Client: The target is a VOC family protein from Hyphomicrobiales: MKISRHCLRVENPQELVEFYSGILGMRDFGKPDEPLLGYDGDQCLLELTGGASSPYRSRPDGLYWKIGITVRDLDTAVAYLATRGCAVTAPRQFKDIGYMSHLHDPQGFAIELLQQGFEGRAGAPGDGHPIGGQATLAHITLRVNDINAARDYCENRLQMRLMSVQPVEDYGFCLYFFAWSDEALPEPDLKAVANREWLWARPYALLELQHVFSGHATEPEPGSSAAGFTGFGWIGGDMQAHQYVPLRDLKSLL

The starting minibinder is: MEEEFRRRLRELFDRYGGRDEDLYEDFQYLMDNGLGSLPAFVRKHFPPEAAPEYERLYDEYRREQR

This is the structural model for those sequences.
């Protein structure tokens, strides 16, 4: 089993096809009216559905946070984005979590670019696209209030494995990363910092849960034509069709 | 409304956060991306009197979202 779809409802799918393919170096593995954007057809793909009445507005306390993309060389990626006129934050090592930068896509979805190595440990330049060379559409990030219920859902309902626990207590949160993976961790301690660069280099998507200690995360009921995250898809090795976990099921994690 | 809340949060930082550029960058990040983390941040990095002021601002913001 693997996470196979990161699902968004958007106002203008074509504008996002042009952005993710033309600027972020993704390929379109879908059909003309059903874009599927990503770096490898066997990995998680961004699934775009039209029909939203307006662009998306990110909420700093919403259930859905961001699209995570892991990259080989963040400084090169950010410099390239600047030449393309993208508003992107300067690269920064965030504690012992990762070397990262942030932007929004043209439809208002938040993107985190995360280097696979920590600051000062960029991978060797590839022969391909400045961003897309060995990049992965890697993270679906949700904010949760009740971590015990969220872990139970991921481990017992979804049969996912907890891969990493990353406390940031100064900032009132802890990160929990889930995947369908049986790979041996470099260190058996789920909190080990040494596992984090290894985790960022994985060629598969993770479900990232940010446990917000304050309980401030919230998700108002969206309209049927609202832009936003609609859920994620998964597939097993012998399955012929993708299965979906809709947003409404994920709201129980609040 | 959200712009007004952000403005008030920046004023809170100006009052209690000092001239610490790194701390300001962290505060700005949380204001934009991790609003639920601000209570712990304020308790950790600001004088004790800042916490109830933040709580009043947050309660006002939440009432306006309803």
């Amino acid at each position: 089993m693997k996470i196979s779809r990161h699902c968004l409802r958007v106002e203008n799918p074509q504008e996002l096809v042009e952005f993710y393919s033309g600027i972020l170096g993704m390929r379109d593995f879908g059909k003309p009216d059903e874009p599927l954007l990503g770096y490898d057809g066997d990995q998680c793909l961004l699934e775009l559905t039209g029909g939203a009445s307006s662009p998306y507005r990110s909420r700093p306390d919403g259930l859905y946070w961001k699209i995570g993309i892991t990259v080989r060389d963040l400084d090169t990626a950010v410099a390239y984005l600047a030449t393309r006129g993208c508003a992107v934050t300067a690269p920064r090592q965030f504690k012992d979590i990762g070397y990262m930068s942030h932007l929004h896509d043209p439809q208002g979805f938040a993107i985190e670019l995360l280097q696979q190595g920590f600051e000062g440990r960029a991978g060797a330049p590839g022969d391909g696209h400045p961003i897309g060379g060995q990049a992965t559409l890697a993270h679906i990030t949700l904010r949760v209030n009740d971590i015990n219920a969220a872990r139970d859902y991921c481990e017992n309902r979804l049969q996912m494995r907890l891969m990493s626990v990353q406390p940031v207590e100064d900032y009132g949160f802890c990160l929990y990363f889930f995947a369908w993976s049986d790979e041996a961790l470099p260190e058996p301690d789920l909190k080990a910092v040494a596992n984090r660069e290894w985790l960022w280099a994985r060629p598969y998507a993770l479900l990232e849960l940010q446990h917000v200690f304050s309980g401030h995360a919230t998700e108002p009921e969206p309209g049927s034509s609202a832009a936003g995250f609609t859920g994620f898809g998964w597939i097993g090795g012998d399955m012929q069709a993708h299965q979906y976990v809709p947003l409404r099921d994920l709201k129980s994690l609040l | 409304m959200e712009e007004e809340f952000r403005r008030r949060l920046r004023e809170l930082f100006d009052r209690y956060g000092g001239r610490d550029e790194d701390l300001y960058e962290d505060f700005q990040y949380l204001m934009d991306n991790g609003l639920g983390s601000l209570p712990a941040f304020v308790r950790k990095h600001f004088p004790p009197e800042a916490a109830p002021e933040y709580e009043r601002l947050y309660d006002e913001y939440r009432r306006e979202q309803r």

Consultant: Nothing here has been measured; the structures and the effects on binding are all computed predictions.

Client: How would you label G34→N in the binder: beneficial, detrimental or neutral?

Consultant: Beneficial, by prediction, so it becomes the incumbent. This loop glycine only grazes target P60. Asparagine adds an amide that hydrogen-bonds to target Q210, the probable source of the gain.

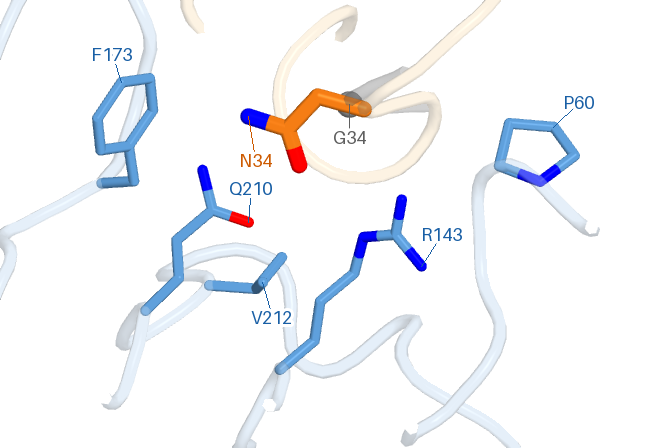
G34→N, with the old residue gray, the new orange, and target residues including P60 and Q210 blue. Throughout, dashed lines are the polar contacts of just the one model drawn; the text goes by what most predictions agree on, which may be fewer bonds.

Client: Is it true that N33→Q would leave binding unaffected?

Consultant: No, predicted binding drops sharply, and the incumbent stays. N33, in helix 2, has a backbone hydrogen bond with target R143. The longer glutamine may fit poorly in this setting, but the variant has no reliable bound structure to show why.

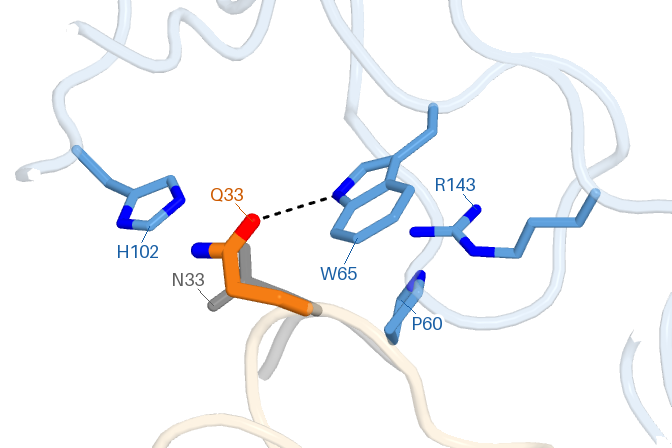
N33→Q beside target W65, H102 and R143.

Client: What's E2→L likely to do to binding?

Consultant: Likely nothing, as modelled, so it isn't adopted. In helix 1, glutamate skims target R57 and P60, while leucine rests against P60. That nonpolar contact brings no clear advantage here.

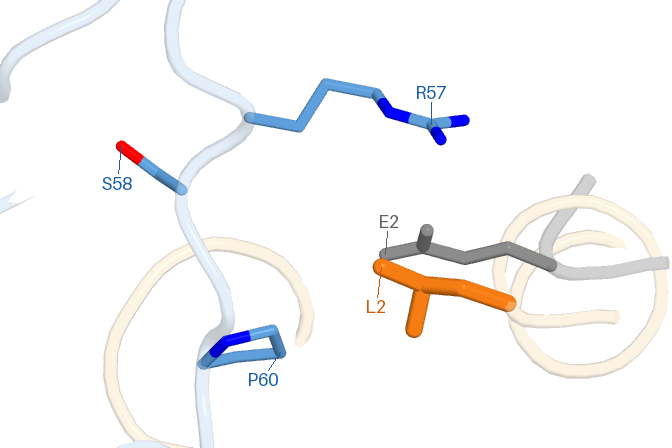
E2→L near target R57, S58 and P60.

Client: Is the variant with G36→L and H45→F an improvement over the incumbent?

Consultant: No, it's predicted to be a big step backward, and is dropped. In helix 3, G36 has a backbone hydrogen bond with target S214, while H45 has no lasting contact. The variant cannot be placed convincingly, and this pair doesn't reveal which replacement is responsible.

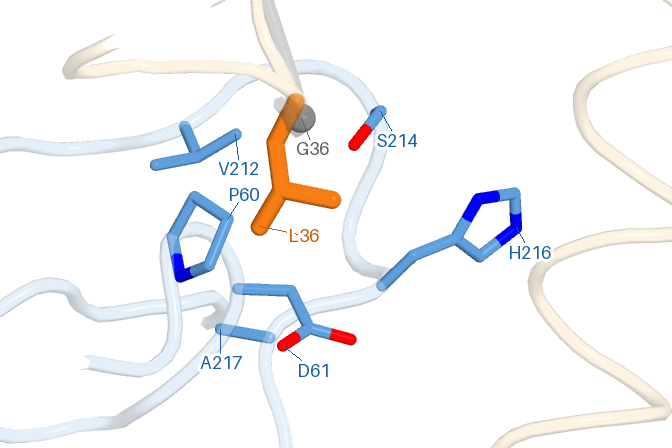
G36→L among target P60, D61, V212 and S214.

Client: If only G36→L went in, would the complex be more or less stable?

Consultant: Far less stable in the prediction, so glycine stays. Leucine alone is enough to leave no credible complex. Presumably the close backbone approach to target S214 leaves no room for a bulky side chain.

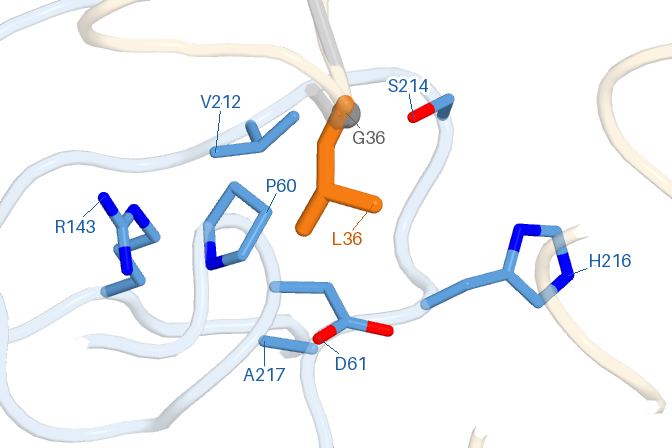
G36→L with target R143, V212, S214 and H216.

Client: Which label suits A40→K: beneficial, detrimental or neutral?

Consultant: Strongly detrimental to computed binding, so alanine remains. A40, in helix 3, lies at the fringe of target E169, D170, Y171 and G172. Those acids might seem to invite lysine, yet no dependable binding mode emerges. Its length may be the problem.

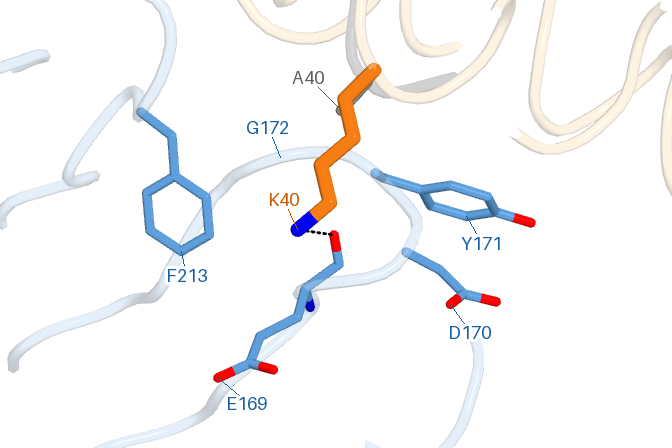
A40→K beside target E169, D170, Y171 and G172.

Client: Would S37→F with R62→T leave binding unaffected?

Consultant: No, binding is expected to fall steeply, and neither is kept. S37, in helix 3, sits against target Y171 and hydrogen-bonds to its backbone. R62, in helix 4, only brushes target D61, H216 and T218. Phenylalanine removes the hydroxyl and may crowd the site, but the variant's placement is uncertain and the two effects aren't separated.

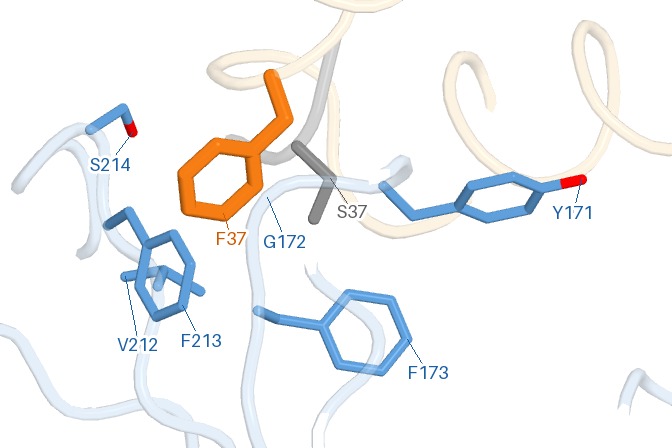
S37→F near target Y171, G172 and F173.

Client: What are Y58→L and Y61→K likely to do?

Consultant: Likely diminish binding, the predictions say, so both helix 4 tyrosines stay. Y58 leans on target H216 and Y61 grazes target D61; neither replacement holds a contact. Binder L35 also loses its packing against D61. New links, a salt bridge from binder E25 to target R92 and a hydrogen bond from binder R62 to H216, apparently don't compensate.

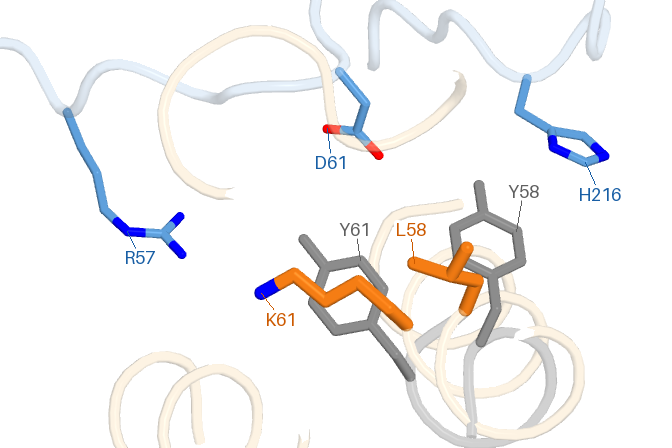
Y58→L and Y61→K with target R57, D61 and H216.

Client: Does D32→L with N33→E improve on the incumbent?

Consultant: No, it's a large predicted setback, and the incumbent stands. In helix 2, D32 scarcely reaches target P60, and N33 has its backbone bond with target R143. The variant shifts a negative charge and adds a nonpolar side chain, but with no trustworthy complex, the cause is unresolved.

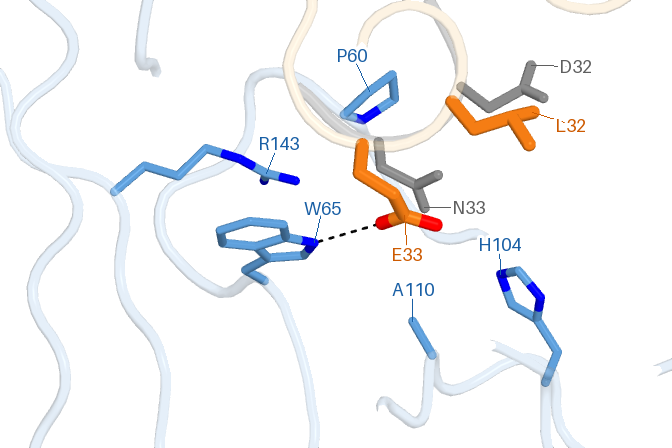
D32→L and N33→E near target P60, W65 and R143.

Client: With E25→Q and S37→A, would the complex be more or less stable?

Consultant: Less stable, as computed, so the pair is set aside. In helix 2, Q25 settles against target R92, where glutamate has no steady contact. A37 meets target F173 but gives up serine's packing and hydrogen bond with target Y171, a plausible cost. Binder Y29 also trades a hydrogen bond to target H102 for contact with target F94.

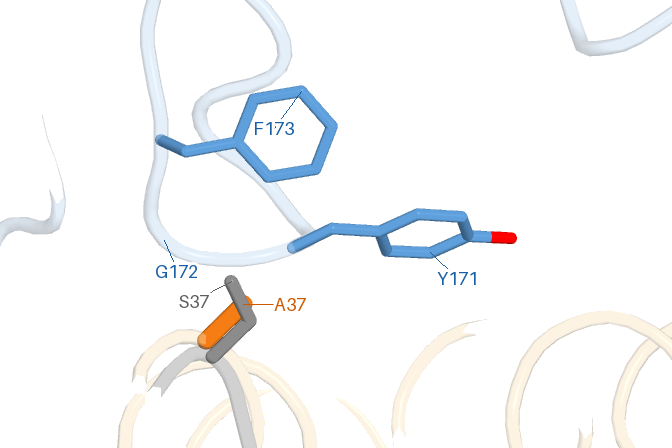
S37→A beside target Y171, G172 and F173.

Client: Beneficial, detrimental or neutral: E25→Q, N33→Q and H45→F together?

Consultant: Beneficial in the prediction, and all three enter the incumbent. Q25 again meets target R92. Q33 keeps the backbone bond with target R143, hydrogen-bonds to target W65, and lies against W65 and target H102. F45, unlike histidine, nestles against target D170 and Y171. Elsewhere, binder D22 gains a backbone hydrogen bond with R92, binder N34 reaches W65, and binder Y29 repeats its trade.

Since N33→Q alone fares so badly, its value seems to depend on its companions. No single replacement can take the credit.

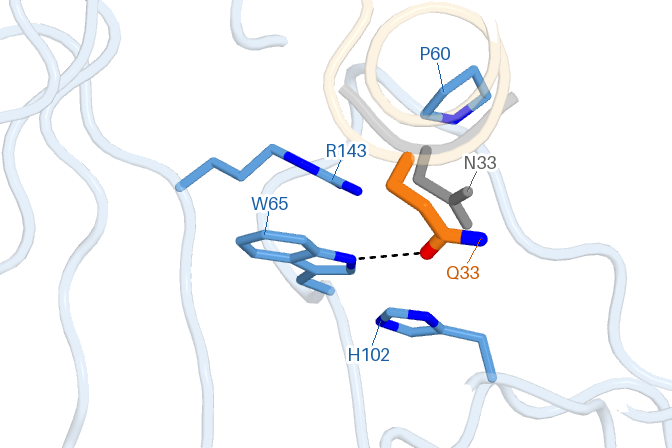
N33→Q with target P60, W65, H102 and R143.

Client: Is it true that S37→A alone would now leave binding unchanged?

Consultant: No, modelled binding drops greatly, so serine stays. Alanine again touches target F173 but loses the hydrogen bond to the backbone of target Y171, and binder N34 loses contact with target W65. Alanine adds no bulk, which suggests that the hydroxyl itself matters.

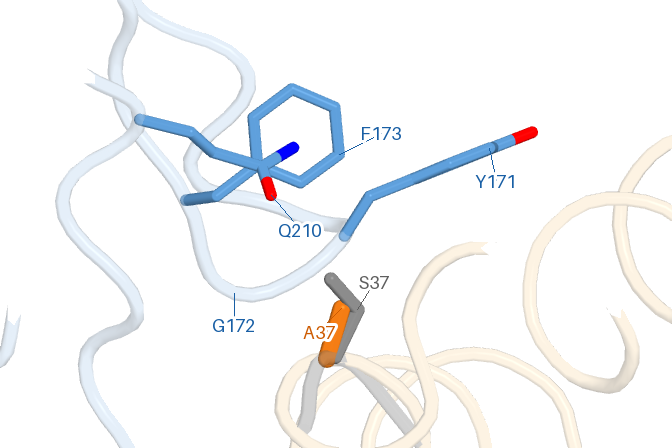
S37→A near target Y171, F173 and Q210.

Client: What are D22→E, D26→V and F45→M likely to do?

Consultant: Likely weaken binding severely, by prediction, so the variant is discarded. In helix 2, D22 has its backbone bond with target R92, while D26 forms a salt bridge with R92 and both touches and hydrogen-bonds to target Y171. Valine can make neither polar link, and methionine removes the ring lying against target D170 and Y171. Either loss could matter, but there is no reliable structure to consult.

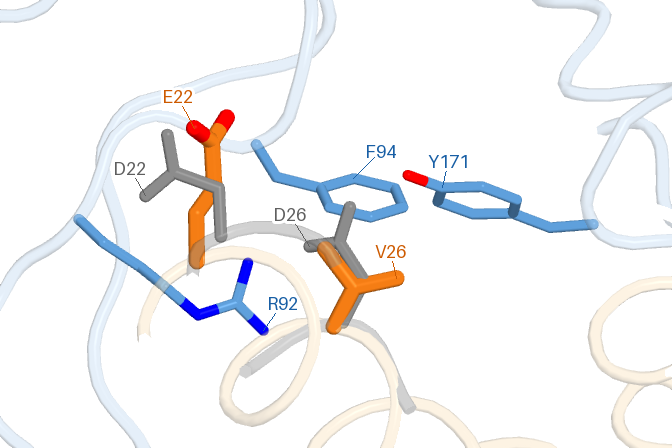
D26→V and D22→E with target R92, F94 and Y171.

Client: Is the variant with D22→E and D59→R an improvement?

Consultant: Yes, a predicted improvement, and the new incumbent. The contacts don't explain it: E22 only skims target R92, where aspartate has a backbone bond, and position 59, in helix 4, has no steady contact either way. A change in overall charge or helix stability might contribute.

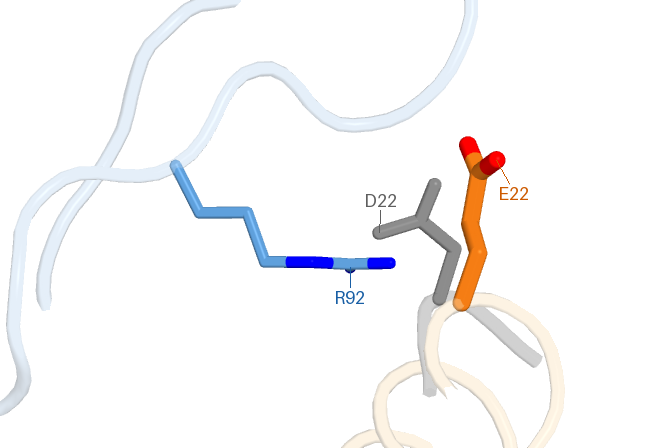
D22→E beside target R92.

Client: If D26→T, Y29→E and A40→S went in, would the complex be more or less stable?

Consultant: Much less stable, as modelled, so none is kept. T26 still touches target Y171 but loses the hydrogen bond to it and the salt bridge with target R92. E29, in helix 2, bridges to R92 instead, giving up tyrosine's packing against target F94 and H102. S40, like alanine, makes only glancing contact. Binder Q33 also loses its hydrogen bond to target W65, and binder F45 its contact with Y171. A relocated salt bridge apparently cannot cover these losses.

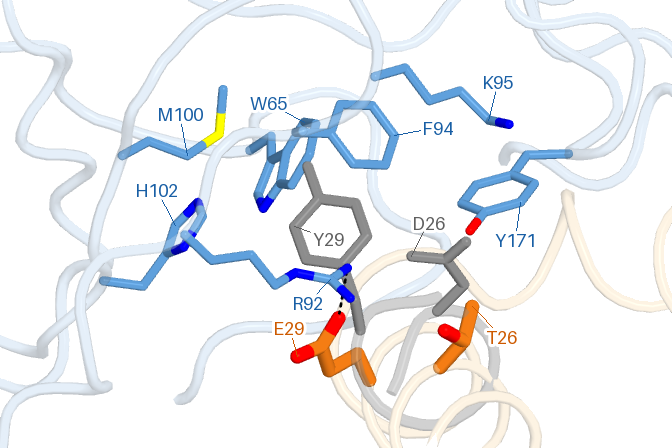
D26→T and Y29→E among target R92, F94, H102 and Y171.

Client: Which label fits E2→L on this incumbent: beneficial, detrimental or neutral?

Consultant: Beneficial to predicted binding, and it is carried forward. Leucine exchanges a salt bridge with target R57 for contact with the nonpolar ring of target P60. An exposed salt bridge may be worth little, though the contacts don't explain why this replacement is neutral in the earlier setting.

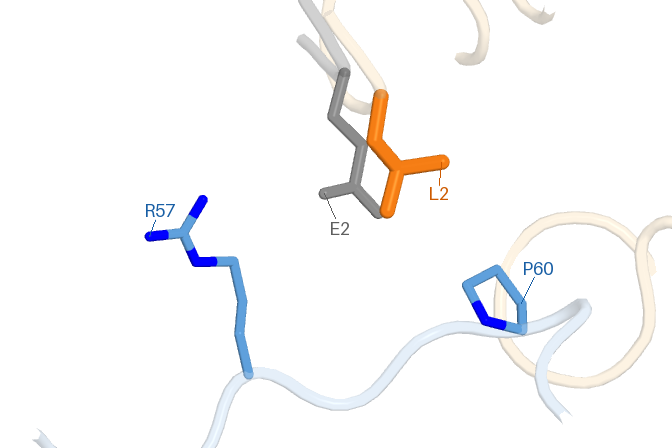
E2→L with target R57 and P60.

Client: Which design comes out best overall?

Consultant: This incumbent, carrying E2→L, D22→E, E25→Q, N33→Q, G34→N, H45→F and D59→R. It is predicted to bind far better than the starting design, with a confidently modelled interface. Its sequence is: MLEEFRRRLRELFDRYGGRDEELYQDFQYLMDQNLGSLPAFVRKFFPPEAAPEYERLYREYRREQR

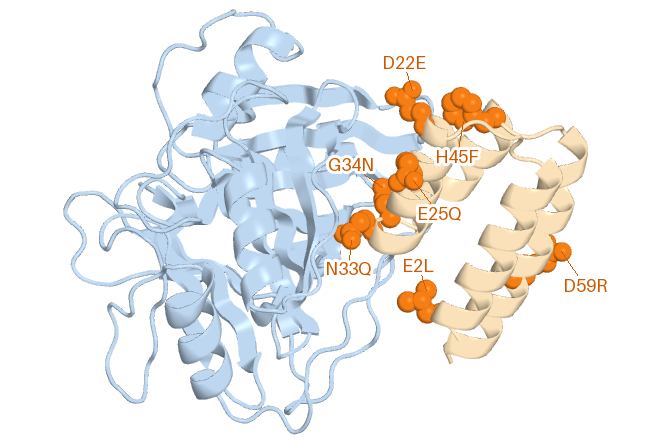
The whole final complex, with the target pale blue, the binder pale orange, and side chains that differ from the start as orange spheres.

Client: So what does this target want from a binder?

Consultant: The predictions favor surrounding target Y171 with nonpolar side chains, here binder L30, A40, F41 and F45, alongside precise polar partners. Binder D26 links Y171 and target R92, the hydroxyl of binder S37 holds the Y171 backbone, and binder K44 pairs with target D170.

They also favor aromatic rings at binder 29, against target F94 and H102, and at binder 58, against target H216. An amide at binder 34 reaches target Q210, while binder L35 and L2 cover target P60. Glutamine at binder 33 engages target W65, but is favored only in the company of binder Q25 and F45.

They argue against bulk at binder G36 and A40, and against removing the S37 hydroxyl. Replacing binder D26, Y29 or Y58 also looks risky, although that evidence comes only from variants with several replacements.